Side-chain replacements in a minibinder against an NTF2-related export protein

The target was an NTF2-related export protein from Pterygota.

Target sequence: MEQERRTKVEQACRTAEEFIKHYYEGLDRRRNVMSRLYLDTATLLWNGNGIAGKEFIQKFFENLPSTDHIVSSIDSQPLTTGSTCHFPLTIVVSVSGFIAFCQEQPQAFQQQLLITAEGDKWKIVSDCFRFQEP

Starting binder: RTVEIQDKSGREVREPWLVVDGGKLYLAWHVIDDDELSLRMVELPLEEEFEVVLNGRRYRVTLELDENGRIVDKRIEPLN

Backbone model:
């Protein structure tokens, strides 16, 4: 029981760190593959702009100016209220950091993702990005 | 004594870790496969000390078991 709880927390932390690294590397350097990180029915709320469906999310990112992300913190929490004891996890990931467009001054942002295992693949269920105001 | 695992299904992205689920022990690791983050898992024996070799990288696994054979603590550390 205690070791199984520790394992779920450890997995959530490791998964969130690797997923966030991969996510921003994709946005900053390989935008054409971003739809692969989303469930078909995923949603994005990008600084107040709602987009539904992975294909529309992909197009949204492709129309953004070039980005560079710098991650300051990653916090994660596994959702333990699931009914099954199998190893599927849903993880809430909170990110803070700075984003720069086209070599311009970095702006603070905050982002929250809900990710889930679909088979052995991690996919985004919902994605919420917002510039962090002073 | 030594558990050998070969996984050519993707690019490994960080050190493996140990998972305890349903009283069983697993080695877990992430790979990038077709631009997606994927989880890999392999069941490991419930022994107090043994080695794992994952794609040529060696690790020592140490378990603490109670009187009923349940896992009380676990540790994996790289060798070399």
């Amino acid at each position: 029981m205690e070791q199984e709880r520790r394992t779920k927390v450890e997995q959530a932390c490791r998964t969130a760190e690797e997923f966030i690294k991969h996510y921003y590397e994709g946005l900053d350097r390989r935008r054409n593959v971003m739809s692969r990180l989303y469930l078909d029915t995923a949603t994005l709320l990008w600084n107040g702009n709602g987009i539904a469906g992975k294909e529309f999310i992909q197009k949204f990112f492709e129309n953004l100016p070039s980005t560079d992300h710098i991650v300051s913190s990653i916090d994660s929490q596994p959702l333990t209220t699931g009914s099954t004891c199998h190893f599927p996890l849903t993880i809430v990931v909170s990110v803070s950091g700075f984003i720069a467009f086209c070599q311009e001054q970095p702006q603070a942002f905050q982002q929250q993702l809900l990710i889930t295992a679909e088979g052995d693949k991690w996919k985004i269920v919902s994605d919420c990005f917002r510039f962090q105001e002073p | 004594r030594t558990v050998e695992i070969q996984d050519k299904s993707g690019r490994e992205v960080r050190e493996p870790w140990l998972v305890v689920d349903g009283g069983k022990l697993y080695l877990a690791w992430h790979v990038i496969d077709d631009d997606e983050l994927s989880l890999r898992m392999v069941e490991l024996p419930l022994e107090e000390e043994f080695e794992v070799v994952l794609n040529g990288r060696r690790y020592r696994v140490t378990l603490e078991l109670d009187e009923n054979g349940r896992i009380v603590d676990k540790r994996i550390e790289p060798l070399n």

Every structure here was computed, and every verdict on binding is a prediction drawn from a modelled interface, with nothing measured.

The first step changed binder Asp33 to Gly, in strand 3. Relative to the parent, meaning the best design so far, it was predicted to bind about the same. A salt bridge to target Lys121 disappeared and glycine made no lasting contact, so that bridge seemed dispensable. The starting design remained the parent.

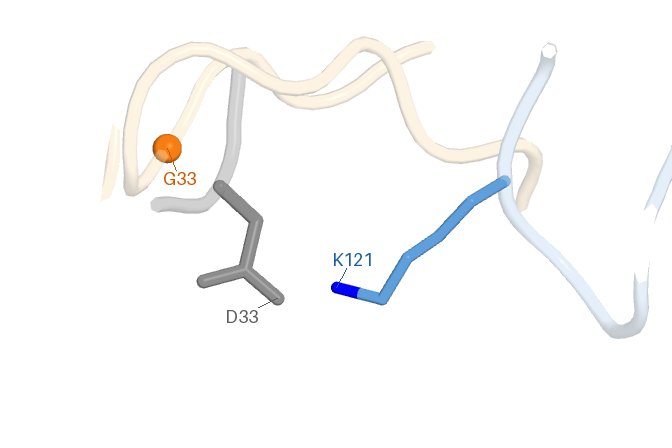
Asp33 to Gly beside target Lys121, with the old side chain gray, the new one orange and target residues blue. Only one of the repeated predictions is pictured each time, with dashes for its possible hydrogen bonds; the discussion ignores those that don't recur across predictions.

Next came Gly22 to Arg, in a binder loop, and predicted binding went down. Arginine hydrogen-bonded to target His86 and rested against it, but binder positions 22 and 23 both lost their backbone hydrogen bonds to target Glu4. That was probably a poor trade, and glycine stayed.

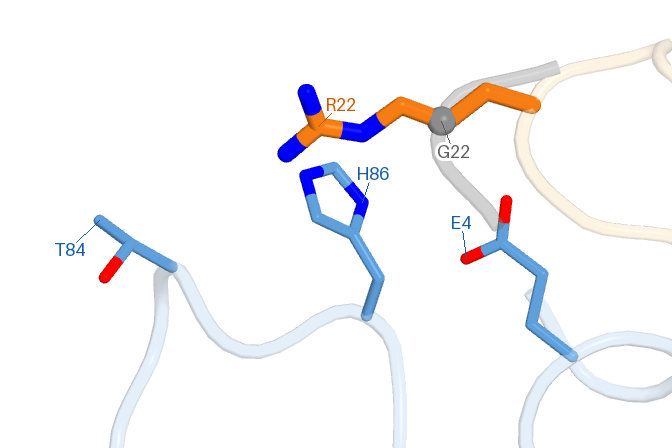
Gly22 to Arg, with target Glu4, Thr84 and His86.

Introduced into binder strand 4, Leu37 to Phe was a large setback for predicted binding. Leucine had nestled against target Glu18, Phe19 and Trp122, its backbone hydrogen-bonded to that of Trp122. The variant could not be placed reliably, perhaps because the ring was too bulky, and it was dropped.

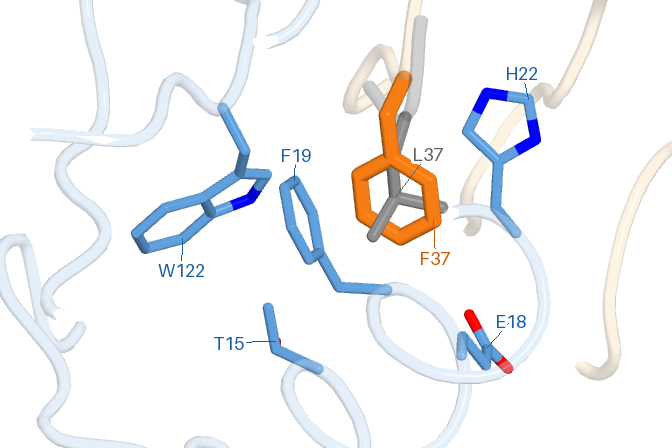
Leu37 to Phe, among target Glu18, Phe19 and Trp122.

Next door, Glu36 to Lys made the binder far less sticky toward the target in the prediction. Glutamate had formed salt bridges with target Lys121 and Lys123. No trustworthy complex emerged, though repulsion from those lysines was a plausible cause. Glutamate was retained.

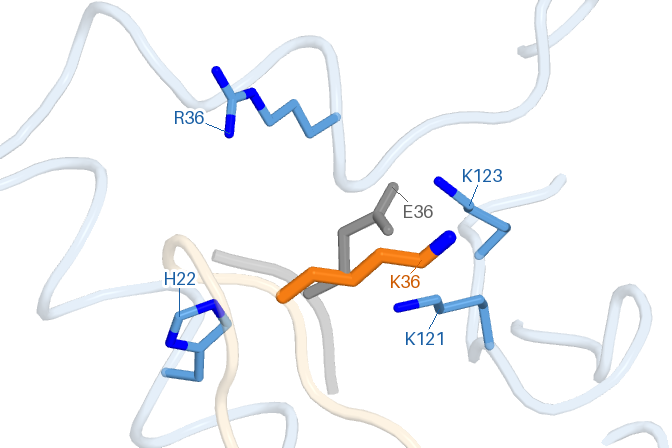
Glu36 to Lys, laid onto the parent's pose near target Lys121 and Lys123.

Compared with the parent, Asp35 to Asn, in the loop before binder strand 4, was expected to bind about equally well. The neutral amide gave up salt bridges to target Arg30 and Arg36, but lay against Val33 and Arg36, and the backbone still bonded to His22. Binder Glu36 picked up a bridge to target Arg36, possibly compensating. The parent stood.

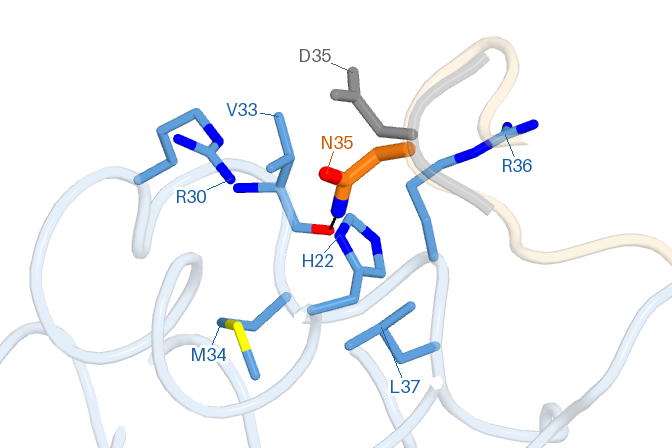
Asp35 to Asn, with target His22, Arg30, Val33 and Arg36.

With Asp73 to Glu, in binder strand 7, predicted binding was flat. Aspartate had only grazed target Gln3, whereas the longer glutamate reached a salt bridge with target Arg6. Such pairs compete with water and often add little, which may have applied here. The replacement was not kept.

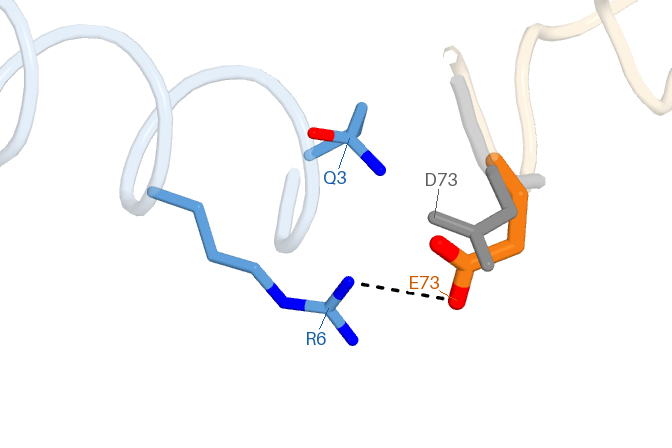
Asp73 to Glu, with target Gln3 and Arg6.

Back in binder strand 4, Leu37 to Glu was a severe predicted setback and was discarded. Leucine's fit against target Glu18, Phe19 and Trp122 gave way to no dependable arrangement. A carboxylate presumably suited neither the aromatic rings nor the negative charge of Glu18.

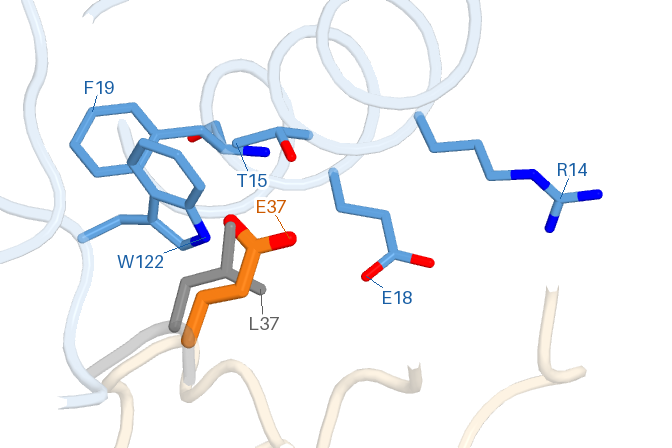
Leu37 to Glu, with target Glu18, Phe19 and Trp122.

Asp73 to Val left the binder less sticky in the model and was set aside. Valine lost the faint touch on target Gln3. Further off, binder Val19 let go of target Thr7, and binder Val20 and Gly22 let go of target Glu4, suggesting that the cost was indirect.

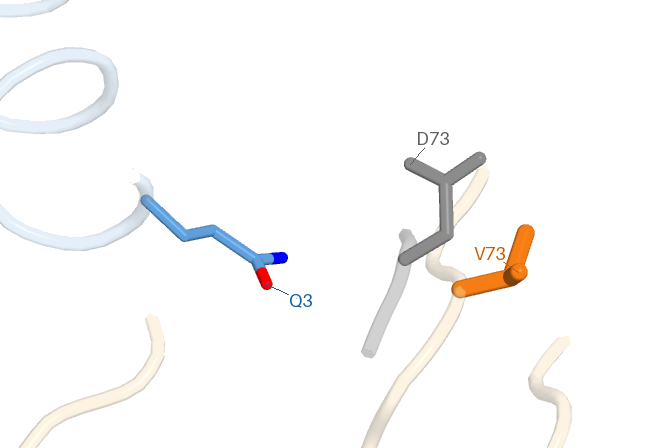
Asp73 to Val, beside target Gln3.

Against the same parent, binder Leu37 to Arg was predicted to bind far worse. The binder found no convincing position, so there were no new contacts to inspect. A long, charged group probably could not replace leucine's nonpolar packing, even with target Glu18 nearby as a potential partner. Leucine stayed.

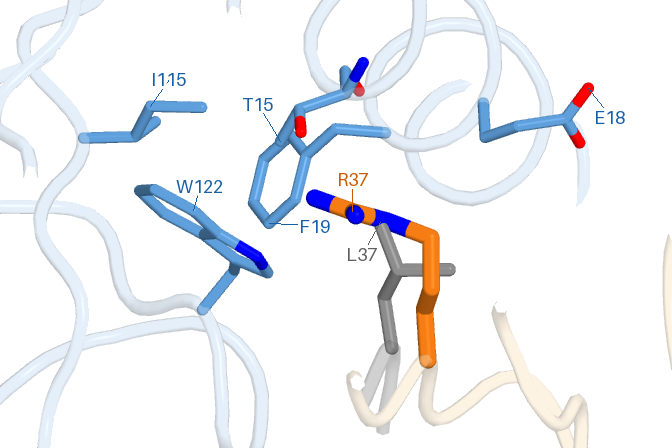
Leu37 to Arg, laid onto the parent's pose among target Glu18, Phe19 and Trp122.

The next step took binder Leu37 to Lys, and predicted binding fell sharply. Again the placement was uncertain and the replacement was dropped. Lysine has a hydrocarbon stem, but drawing its charged tip out of water beside target Phe19 and Trp122 was likely costly.

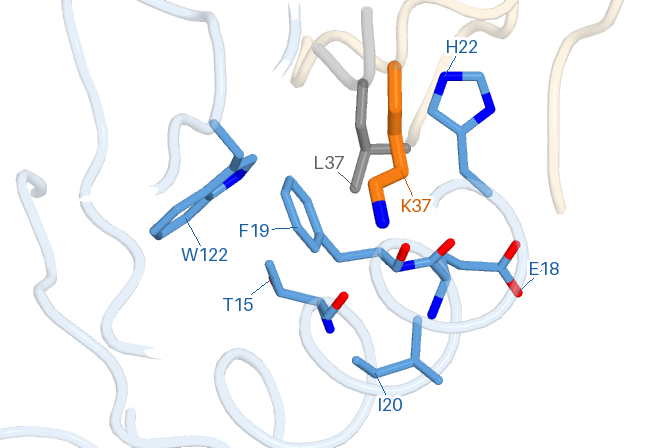
Leu37 to Lys, laid onto the parent's pose near target Glu18, Phe19 and Trp122.

In binder strand 2, Trp17 to Phe was an improvement for predicted binding. The smaller ring stayed against target Gln11 and Arg14 but left Glu10. Binder Leu39 now met target Gln11, binder Ser38 hydrogen-bonded to the backbone of target Asp120, and binder Val20 took over from Val19 in packing against target Thr7. Although binder Leu37 lost its packing with target Trp122, the sheet may have settled more comfortably overall. This design became the parent.

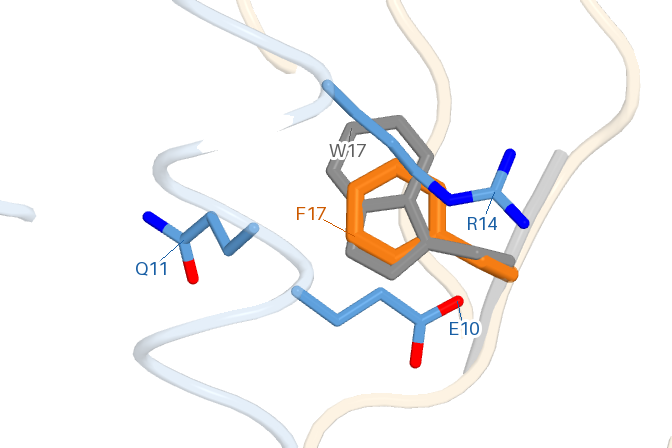
Trp17 to Phe, with target Glu10, Gln11 and Arg14.

Lys74 to Val, in strand 7, rendered the binder stickier in the prediction. In this parent, lysine had leaned on target Thr7, while valine only brushed Gln3 and Thr7. Elsewhere, binder Asp21 gained contact with target Lys8, and binder His30 with target Glu18, although some polar links were lost, including the bridge from binder Arg14 to target Glu17. The local contacts did not explain the gain, but valine's preference for strands might. It was carried forward alongside Phe17.

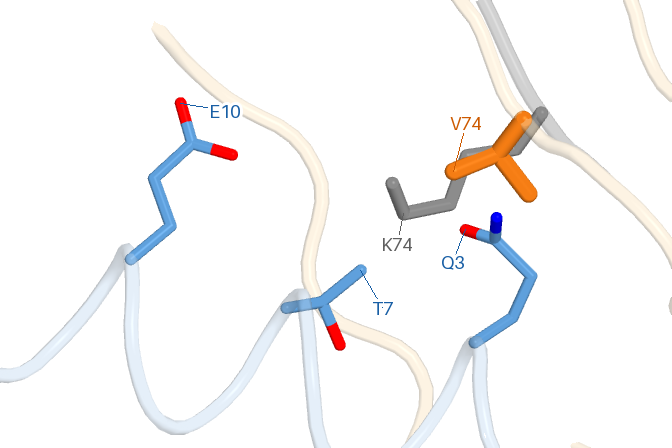
Lys74 to Val, with target Gln3, Thr7 and Glu10.

Relative to this new parent, binder Leu37 to Tyr was computed to bind far worse. Tyrosine kept the packing with target Glu18 and Phe19 and the backbone bond to Trp122, and even added packing with Trp122 and a hydrogen bond to Glu18. However, binder Arg14 lost its bridge to target Glu18, and binder His30 exchanged packing for hydrogen bonds. The large ring may have disturbed its neighbours, and it was rejected.

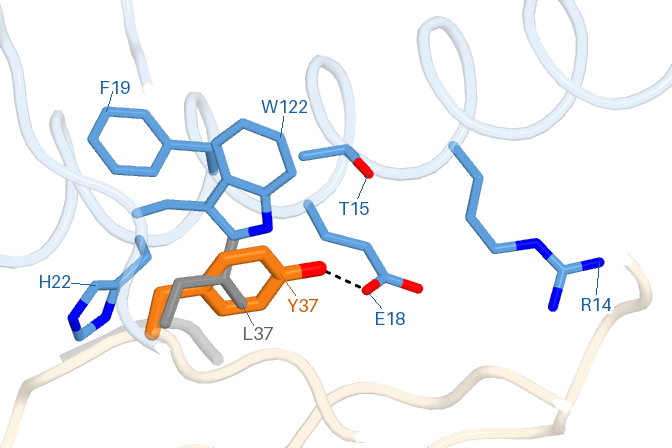
Leu37 to Tyr, among target Glu18, Phe19 and Trp122.

With Leu18 to Met, in binder strand 2, predicted binding held level. Both side chains scarcely reached target Thr7, so there was probably little to gain or lose. A new hydrogen bond from binder Asp21 to target His86 made no evident difference, and the parent stood.

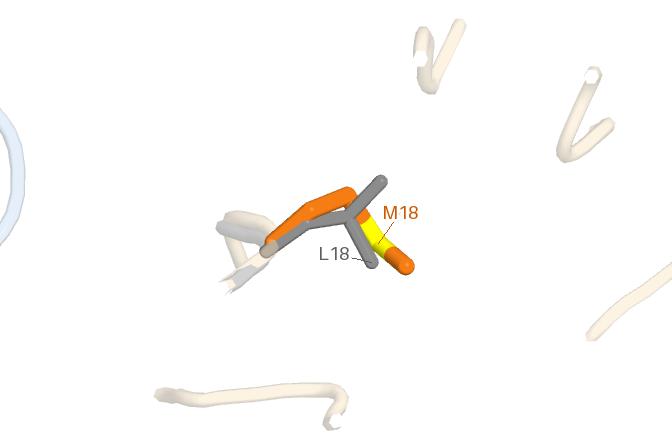
Leu18 to Met, with no target residue close enough to be drawn.

Placed in binder strand 4, Glu36 to Arg was a major setback for modelled binding and was not kept. Arginine lay against target Arg36 and Lys121, but the salt bridges were gone and its positive charge sat near target Lys123. Together with the earlier lysine result, this suggested that the patch disfavoured positive partners.

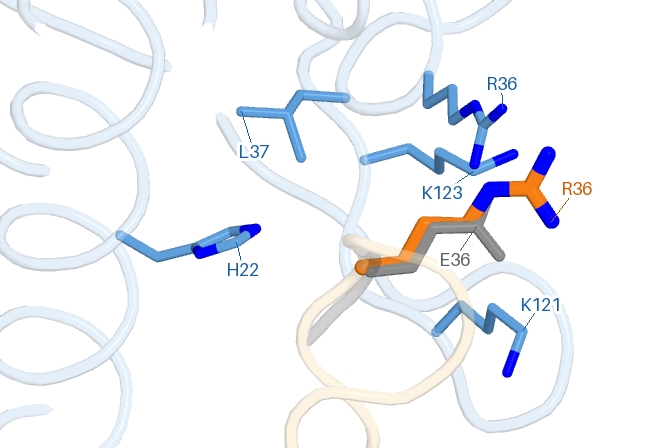
Glu36 to Arg, with target Arg36, Lys121 and Lys123.

Gly22 to Arg, tried again on the current parent, made the binder no more or less sticky in the prediction. This time the loop residue kept its backbone bond to target Glu4 while touching His86. The neighbouring bond from binder Gly23 was already absent in the parent, so there may have been less to lose. Glycine remained.

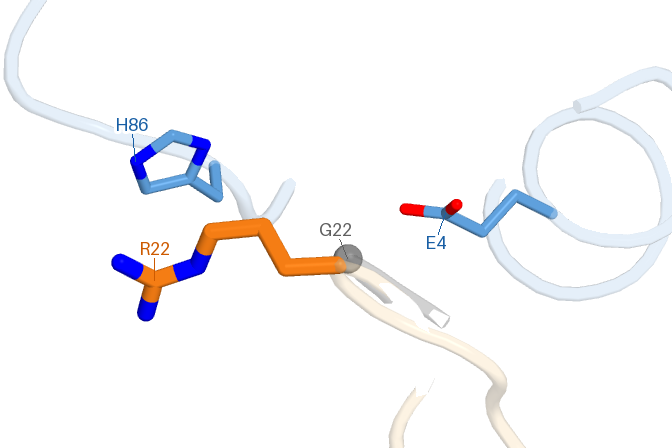
Gly22 to Arg, with target Glu4 and His86.

Compared with the parent, Arg14 to Gly, in a binder loop, was predicted to bind better, and it was adopted. Arginine had packed against target Glu18 and formed a salt bridge with it, whereas glycine hardly reached it. The contacts did not account for the improvement, though a more flexible loop was one possibility.

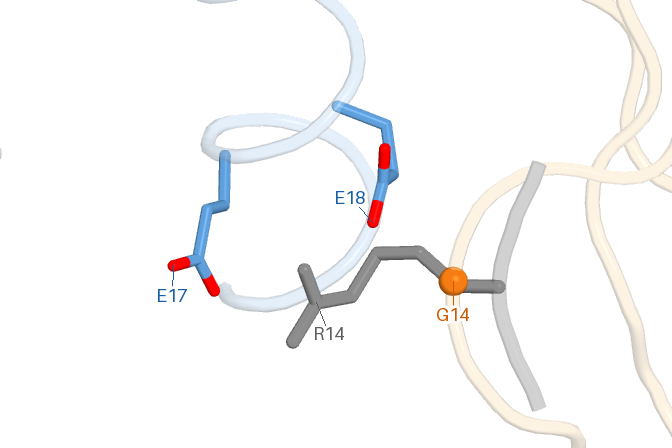
Arg14 to Gly, with target Glu17 and Glu18.

The best design thus combined Trp17 to Phe, Lys74 to Val and Arg14 to Gly. It was predicted to bind far better than the start, with a confidently modelled interface.

Final binder: RTVEIQDKSGREVGEPFLVVDGGKLYLAWHVIDDDELSLRMVELPLEEEFEVVLNGRRYRVTLELDENGRIVDVRIEPLN

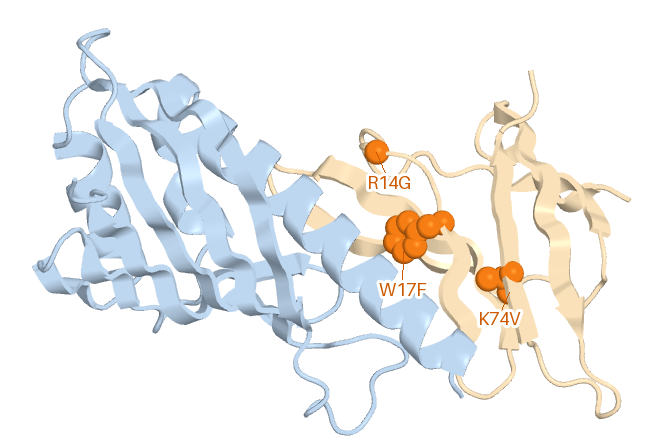
The whole final complex, with the target pale blue, the binder pale orange and the side chains that differ from the start as orange spheres.

So what did this target want? The predictions favoured a binder anchored by strand 4, with Leu37 and Leu39 bonded backbone to backbone with target Trp122 and Asp120. Binder position 37 appeared to need a modest aliphatic side chain, since every aromatic or charged replacement fared far worse than leucine. Position 36 did best with an acid facing target Lys121 and Lys123. Binder Leu39 and Met41 against target Phe87, and binder Arg40 paired with target Asp120, extended that strand's contacts but were never varied.

Around this anchor, the predictions favoured smaller binder residues: phenylalanine at 17, valine at 74 and glycine at 14. They tolerated losing the charge at either 33 or 35, and preferred an acid to valine at 73. They argued against positive charge at 36, against rings or charges at 37, and against replacements that broke the backbone bond between binder position 22 and target Glu4.